The target is a DUF4406 domain-containing protein from Flavobacterium: MKKKLYIAGKVTGLPQEDVSQKFAYAAKFFEQKGFAPVNPIQVVDNVNATWQEAMKKCIAALMECDAVFVLPDALQSKGAKLELKLARKMGIPAFESGWLLCKHFEK

The starting binder is a nanobody (VHH): QVQLVESGGGLVQAGGSLRLSCAASGFTISKYPAYWYRQAPGKEREWVAAIYGGTGSTEYADSVKGRFTISRDNAKNTVYLQMNSLKPEDTAVYYCYVLSPNEYWGQGTQVTVSA

Here is the predicted structure of the unmutated complex.
Amino acid sequence: MKKKLYIAGKVTGLPQEDVSQKFAYAAKFFEQKGFAPVNPIQVVDNVNATWQEAMKKCIAALMECDAVFVLPDALQSKGAKLELKLARKMGIPAFESGWLLCKHFEK
Amino acid sequence: QVQLVESGGGLVQAGGSLRLSCAASGFTISKYPAYWYRQAPGKEREWVAAIYGGTGSTEYADSVKGRFTISRDNAKNTVYLQMNSLKPEDTAVYYCYVLSPNEYWGQGTQVTVSA
Repeated sequence: MKKKLYIAGKVTGLPQEDVSQKFAYAAKFFEQKGFAPVNPIQVVDNVNATWQEAMKKCIAALMECDAVFVLPDALQSKGAKLELKLARKMGIPAFESGWLLCKHFEK
Repeated sequence: QVQLVESGGGLVQAGGSLRLSCAASGFTISKYPAYWYRQAPGKEREWVAAIYGGTGSTEYADSVKGRFTISRDNAKNTVYLQMNSLKPEDTAVYYCYVLSPNEYWGQGTQVTVSA
């Protein structure tokens, strides 16, 4: 069974094209490594969602994941910081390195 | 072979400037988000700046806003970090990072800012 990976990163304040691209590339990287990436942009699937609507969907998806991959800009995002705090409290490991994440699951 | 090679580090007095380069080979760097990280001795790695492949928009950590500028030269397949008004706390090894088509890190370039 493929491990599910939540991708955390900044959305608010960035052009929509840049947001979609960075999450898609991270997802593609992990798909190629045999993981099931969870892309928050696809999870929300509504450019007009309120912050609360988006966060509810993302948190629900995060709770189903085996790990979090932390994009470099995640710590500038209120939403991503909340997700990381929840992941820590729920025992969901977070990684800033794709290589270390992959190594973690190689056992 | 795919590589990221950083250069341009060195010793500089506080208030001075340096320009770091991240030269890519084996892929077109401008297609993907590119990031600068830095790591000071005994500290965790810290994100510094990003330039995004789509629009070329840029983002900066609060600690460097107004002092650092990330840019790229597509003809040279190179990303730059212009560092102005350097402070001793900017002393670190600076790394270039790209995620896609694979995960790439450079070897790092040392920046030392003396008081």

Numbering runs sequentially along each chain, not by an antibody scheme, and residues belong to the binder unless identified as the target's. The site spans helices and nearby loops. CDR2 meets a largely polar stretch around target E17, D18, Q21 and K22. Y35, Y37, W47 and Y97 gather around target P72, while Y32 lies against target Y25. In CDR3, L99 occupies a hydrophobic patch formed by target A26, F29 and F69, and E103 hydrogen-bonds to the backbone of target G98 and W99. All structures and binding outcomes here are computed rather than measured.

Each design is made from the best one so far, called the template, and compared with it.

Design 1. What does Y52L in CDR2 do to the starting binder?

Result: It is computed to be favorable and enters the template. Y52 contacts target L14, D18 and K22 and hydrogen-bonds to target D73, whereas leucine keeps only the D18 contact. Nearby, S57 gains a backbone hydrogen bond to target D18, and E59 settles against target D73 despite their like charges. The smaller side chain may let its neighbors sit closer.

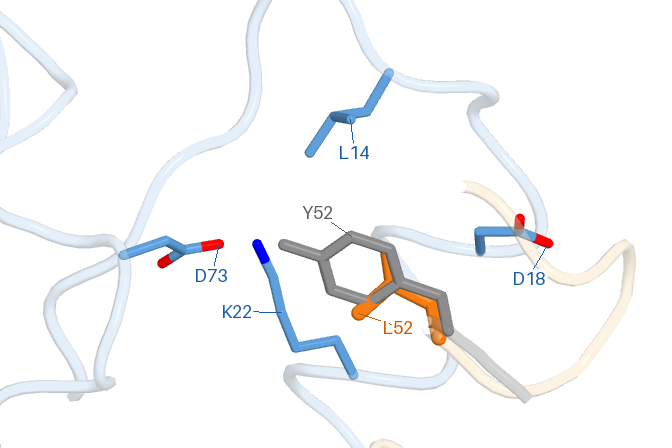
Y52L beside target L14, D18, K22 and D73, with the old side chain gray, the new one orange and target residues blue. These views use one predicted model apiece and draw its polar contacts as dashes; a bond that most other predictions lack is treated as absent in the text.

Design 2. How does another tyrosine-to-leucine substitution, Y35L in CDR1, fare?

Result: It is predicted to be strongly deleterious and is dropped. Y35 rests on target P72, and with leucine the nanobody has no reliable modelled placement. Aromatic rings stack well on proline, which leucine probably cannot imitate.

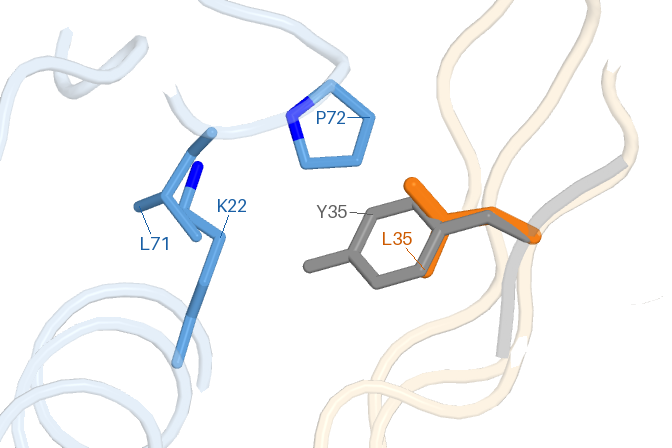
Y35L laid onto the template's pose, near target K22, L71 and P72.

Design 3. What follows when G54S adds a small polar side chain to CDR2?

Result: The design underperforms in silico, so G54 stays. Serine keeps the backbone hydrogen bond to target Q21 and adds side-chain bonds to target E17 and Q21, but S57 loses its backbone bond to target D18. The new bonds may not repay that loss and the cost of displacing water.

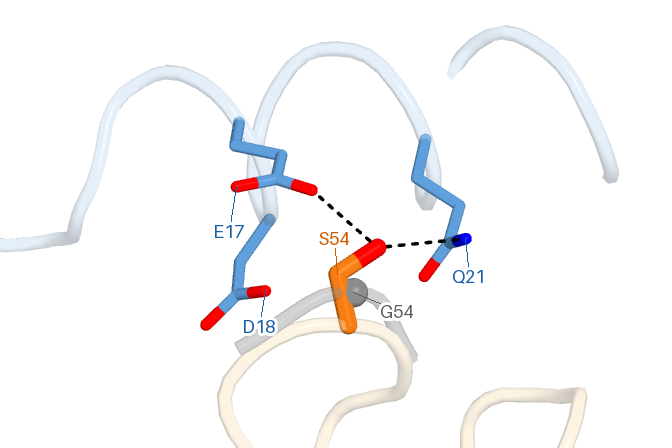
G54S with target E17, D18 and Q21.

Design 4. What is the effect of S57N/Y97R/S100R, spanning CDR2 and CDR3?

Result: The combination is expected to hurt badly and is set aside. In the template, S57 contacts target P15 and hydrogen-bonds to target D18, Y97 touches target P72, and S100 touches target Y25. The variant yields no dependable complex. Two long cationic side chains may suit these ring contacts poorly, but no single substitution can be blamed.

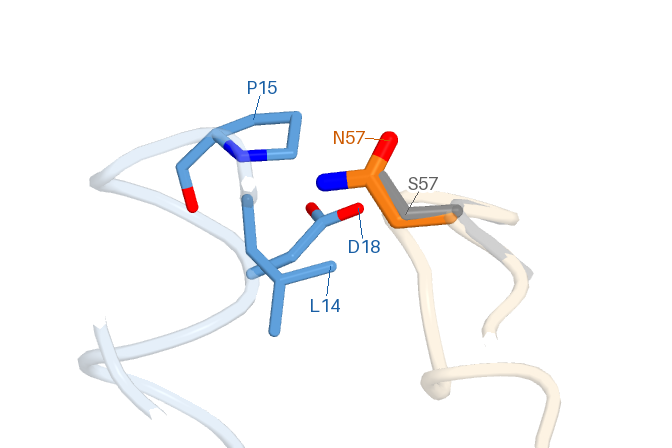
S57N superposed on the template's pose, with target L14, P15 and D18.

Design 5. In CDR2, E59 sits near the like-charged target D73. What does E59L do?

Result: It is computed to be highly unfavorable, and E59 remains. In this template, glutamate contacts target L14 and D73 and forms a salt bridge with target K22. Leucine touches target K10 and D73 but cannot make that bridge. Some contacts appear elsewhere, yet W47, S57 and Y97 lose theirs with target D73, P15 and P72, respectively. The charge pairing plausibly outweighs the repulsion.

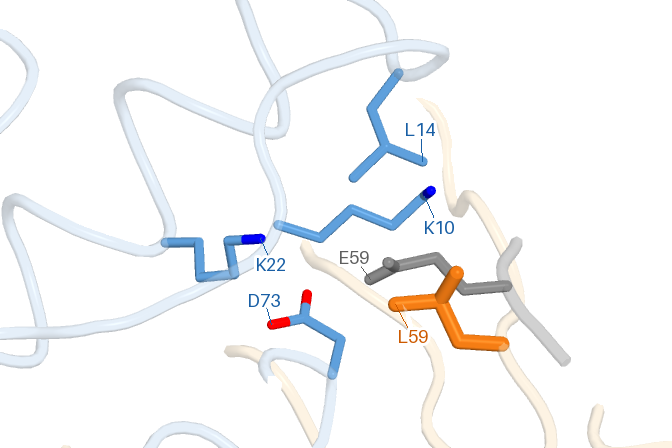
E59L among target K10, L14, K22 and D73.

Design 6. T55K places a positive charge in CDR2, beside acidic target residues. How does it compare?

Result: It is predicted to be about neutral, and the template keeps T55. Lysine forms a salt bridge with target E17 and retains the backbone hydrogen bond to target D18, but gives up threonine's packing and side-chain bond there. The gains and losses appear to cancel.

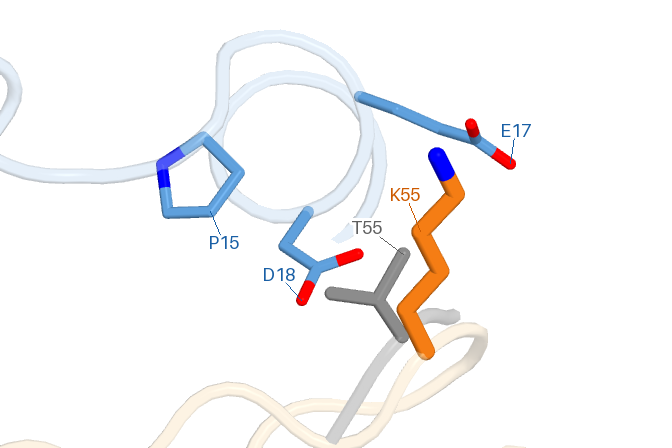
T55K with target P15, E17 and D18.

Design 7. What happens with a short, branched side chain in CDR1, Y35V?

Result: The design underperforms severely in silico and is discarded. As with leucine, the nanobody cannot be placed with confidence. The two aliphatic replacements together suggest that target P72 calls for tyrosine's reach and flat ring, beyond hydrophobicity alone.

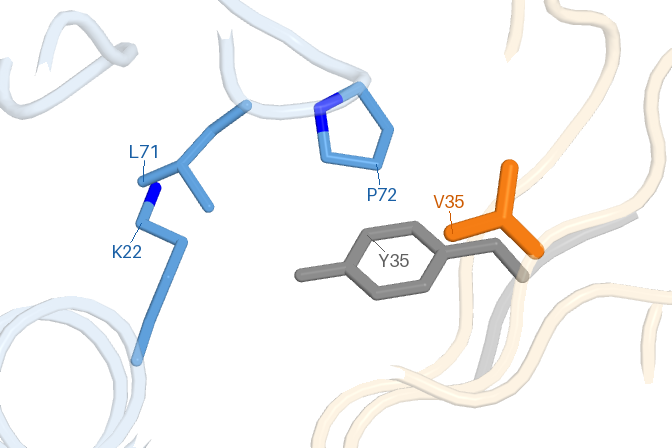
Y35V near target K22, L71 and P72.

Design 8. How does the hydrophobic patch respond to L99Y in CDR3?

Result: The substitution is expected to hurt greatly, so L99 stays. Leucine nestles against target A26, F29 and F69, while the tyrosine variant finds no trustworthy binding mode. The ring may be too bulky for the space, and its hydroxyl costly to bury.

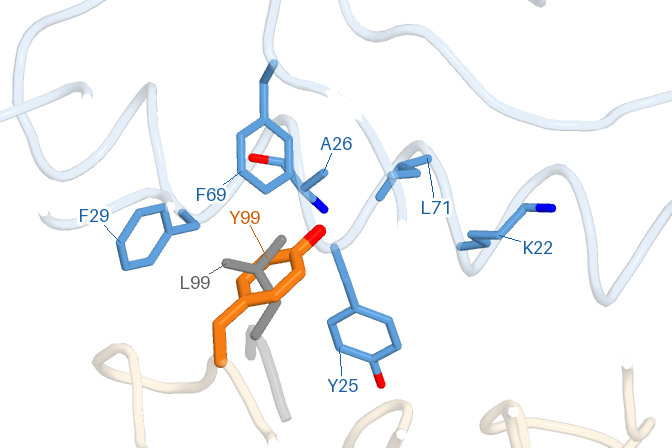
L99Y with target K22, Y25, A26, F29, F69 and L71.

Design 9. What does Y97E/P101Q/N102L, all in CDR3, do?

Result: It is predicted to be strongly deleterious and is not kept. P101 only grazes target F29 and Q32, and N102 target F29 and K33, whereas Y97 sits on target P72. Trading that ring for a charge is a plausible cause, but the variant's placement is uncertain and the three effects cannot be separated.

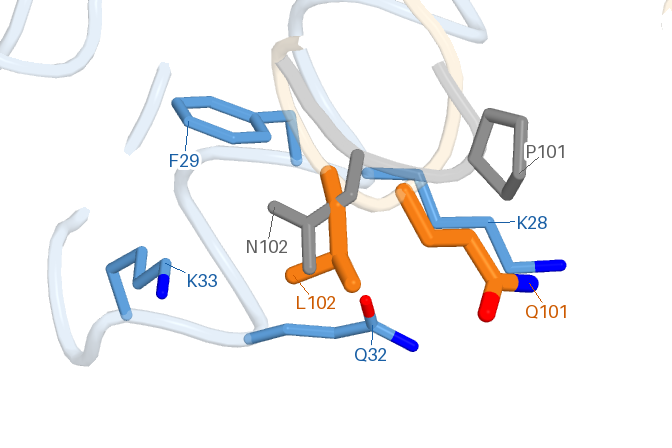
N102L and P101Q near target K28, F29, Q32 and K33.

Design 10. What if E59T makes this CDR2 position small, polar and uncharged?

Result: It is computed to be unfavorable, and the template is unchanged. Threonine touches target K10 and L14 but loses the contact with target D73 and the salt bridge to target K22. Leucine also lacks that bridge, which supports a role for the negative charge.

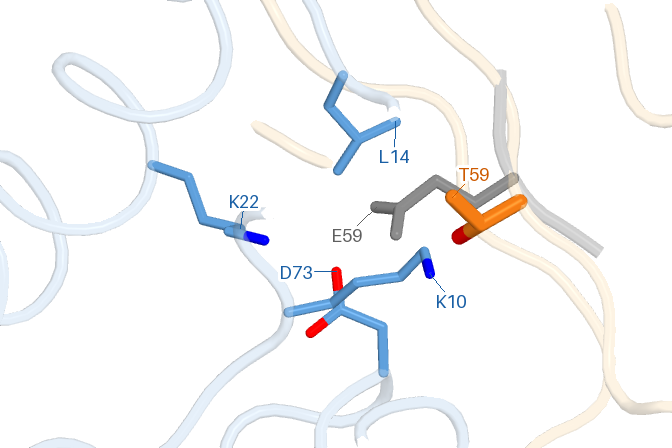
E59T among target K10, L14, K22 and D73.

Design 11. How does K31Y/G54R/L99F, one substitution in each CDR, perform?

Result: It underperforms by a wide margin in silico and is dropped. In the template, K31 brushes target Q21 and Y25, the G54 backbone bonds to target Q21, and L99 fills the hydrophobic patch. No convincing complex emerges for the variant. Phenylalanine may crowd the patch, as suspected for tyrosine, though either other substitution could contribute.

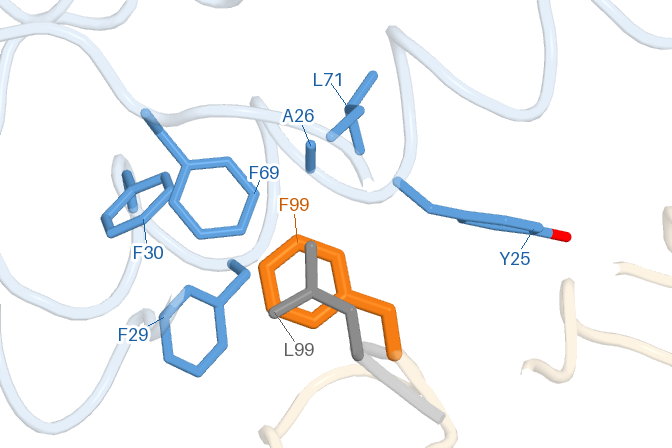
L99F with target Y25, A26, F29, F30, F69 and L71.

Design 12. What comes of G54V, a compact nonpolar side chain in CDR2?

Result: It is predicted to be beneficial and joins Y52L in the template. Where glycine offers a backbone hydrogen bond to target Q21, valine lies against target E17, D18 and Q21 and makes a backbone bond to D18. K31 gains a backbone bond to target Q21, and L52 and T55 reach target L14 and P15, respectively. S57 loses its bonds to target D18, and S100 leaves target Y25. Given serine's outcome, covering the carbon portions of these polar side chains seems more useful than bonding to their tips.

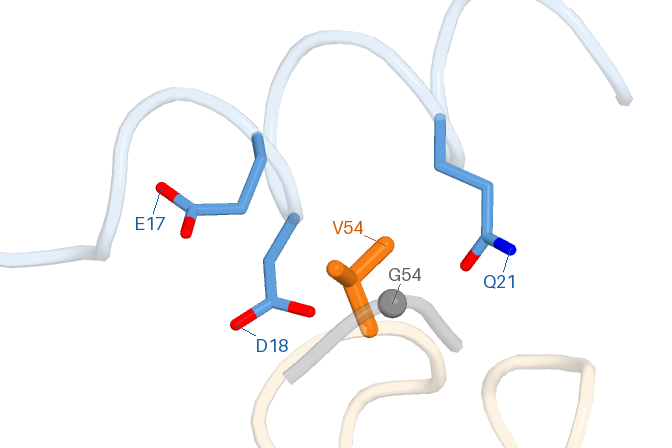
G54V with target E17, D18 and Q21.

Design 13. On this template, what is the effect of P33G/G53N/L99Y?

Result: It is computed to be highly unfavorable and is set aside. P33 in CDR1 contacts target K22, and G53 in CDR2 skims target D18 and Q21. The variant has no reliable pose. L99Y does comparable damage alone on the earlier template, so little can be inferred about the other two substitutions.

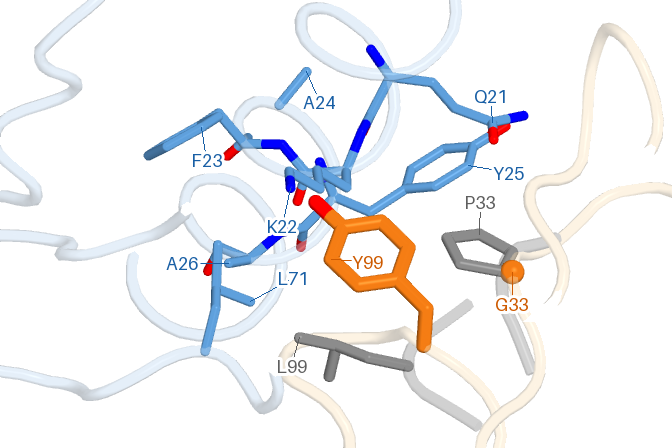
L99Y and P33G laid onto the template's pose, with target Q21 through A26 and L71.

Design 14. How does S57A/S100N/P101L, in CDR2 and CDR3, compare?

Result: It outperforms the template in silico, and all three substitutions are carried forward. A57 keeps serine's contact with target P15, and L101 keeps proline's with target Y25 and K28. N100 lightly touches target Y25 and F29, where S100 has no steady partner, and E59 loses a salt bridge with target K10. These contacts do not explain the gain, and no substitution can be credited alone.

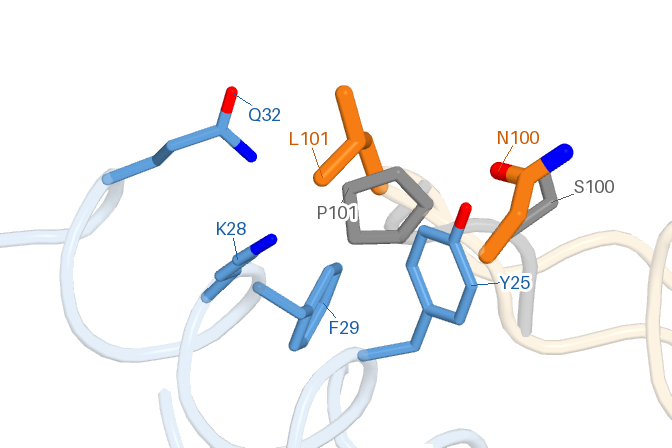
P101L and S100N near target Y25, K28, F29 and Q32.

Design 15. What does an aromatic ring in CDR3, L101F, change?

Result: It is expected to make little difference, so L101 stays. Phenylalanine preserves the contacts with target Y25 and K28 and extends to target Q32. The position seems to have room for a ring without profiting from it.

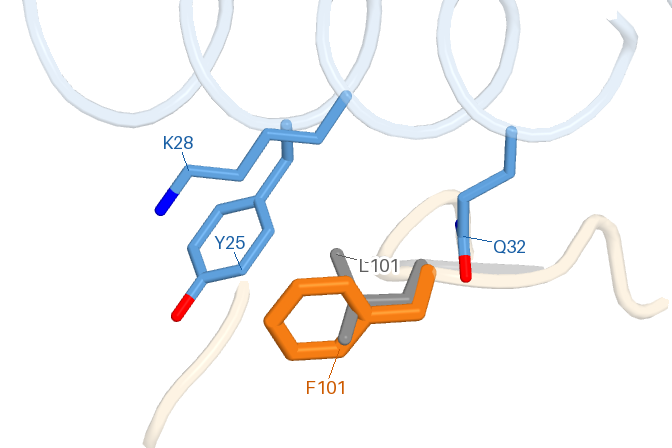
L101F with target Y25, K28 and Q32.

Design 16. What happens with Y32G/E59L/L99A, across the three CDRs?

Result: It is predicted to be severely deleterious and is discarded. G32 retains only a glancing contact with target Q21 and Y25, and A99 no longer reaches target A26, F29 or F69. L59 touches target K10, L14 and D73, while P33 and Y97 come away from target K22 and P72, respectively. Lost packing probably contributes, but E59L is already damaging alone on an earlier template.

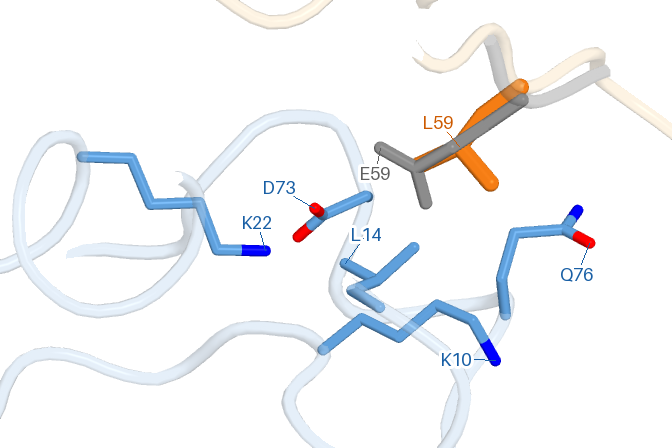
E59L with target K10, L14, K22, D73 and Q76.

The best overall is design 14, which carries Y52L/G54V/S57A/S100N/P101L. It far outperforms the starting binder in silico, and its interface is predicted with confidence.

Its sequence is: QVQLVESGGGLVQAGGSLRLSCAASGFTISKYPAYWYRQAPGKEREWVAAILGVTGATEYADSVKGRFTISRDNAKNTVYLQMNSLKPEDTAVYYCYVLNLNEYWGQGTQVTVSA

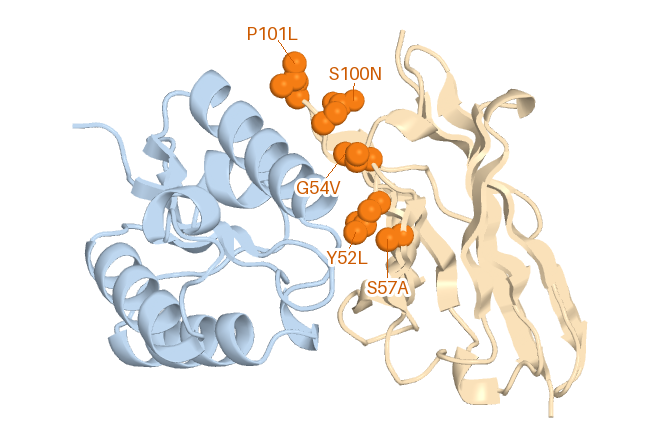
The final complex, with the target pale blue, the binder pale orange and side chains that differ from the start as orange spheres.

For this target, the predictions favor an aromatic cluster of Y35, Y37, W47 and Y97 around target P72, with the clearest evidence for Y35. They favor leucine at 99 against target A26, F29 and F69, and glutamate at 59 near target K10 and K22. In CDR2 they prefer compact nonpolar side chains, L52 and V54, along the stretch from target L14 to Q21, with T55 hydrogen-bonding to target D18. Y32, P33 and E103 also line the modelled interface, though none is tested alone, and A57, N100 and L101 are supported only as a group. Position 55 tolerates lysine, and 101 tolerates phenylalanine.

The predictions argue against leucine or valine at 35, tyrosine and probably other large rings at 99, uncharged replacements at 59, and serine at 54. Charged residues at 97 are suspect too, although they appear only in combination with other substitutions.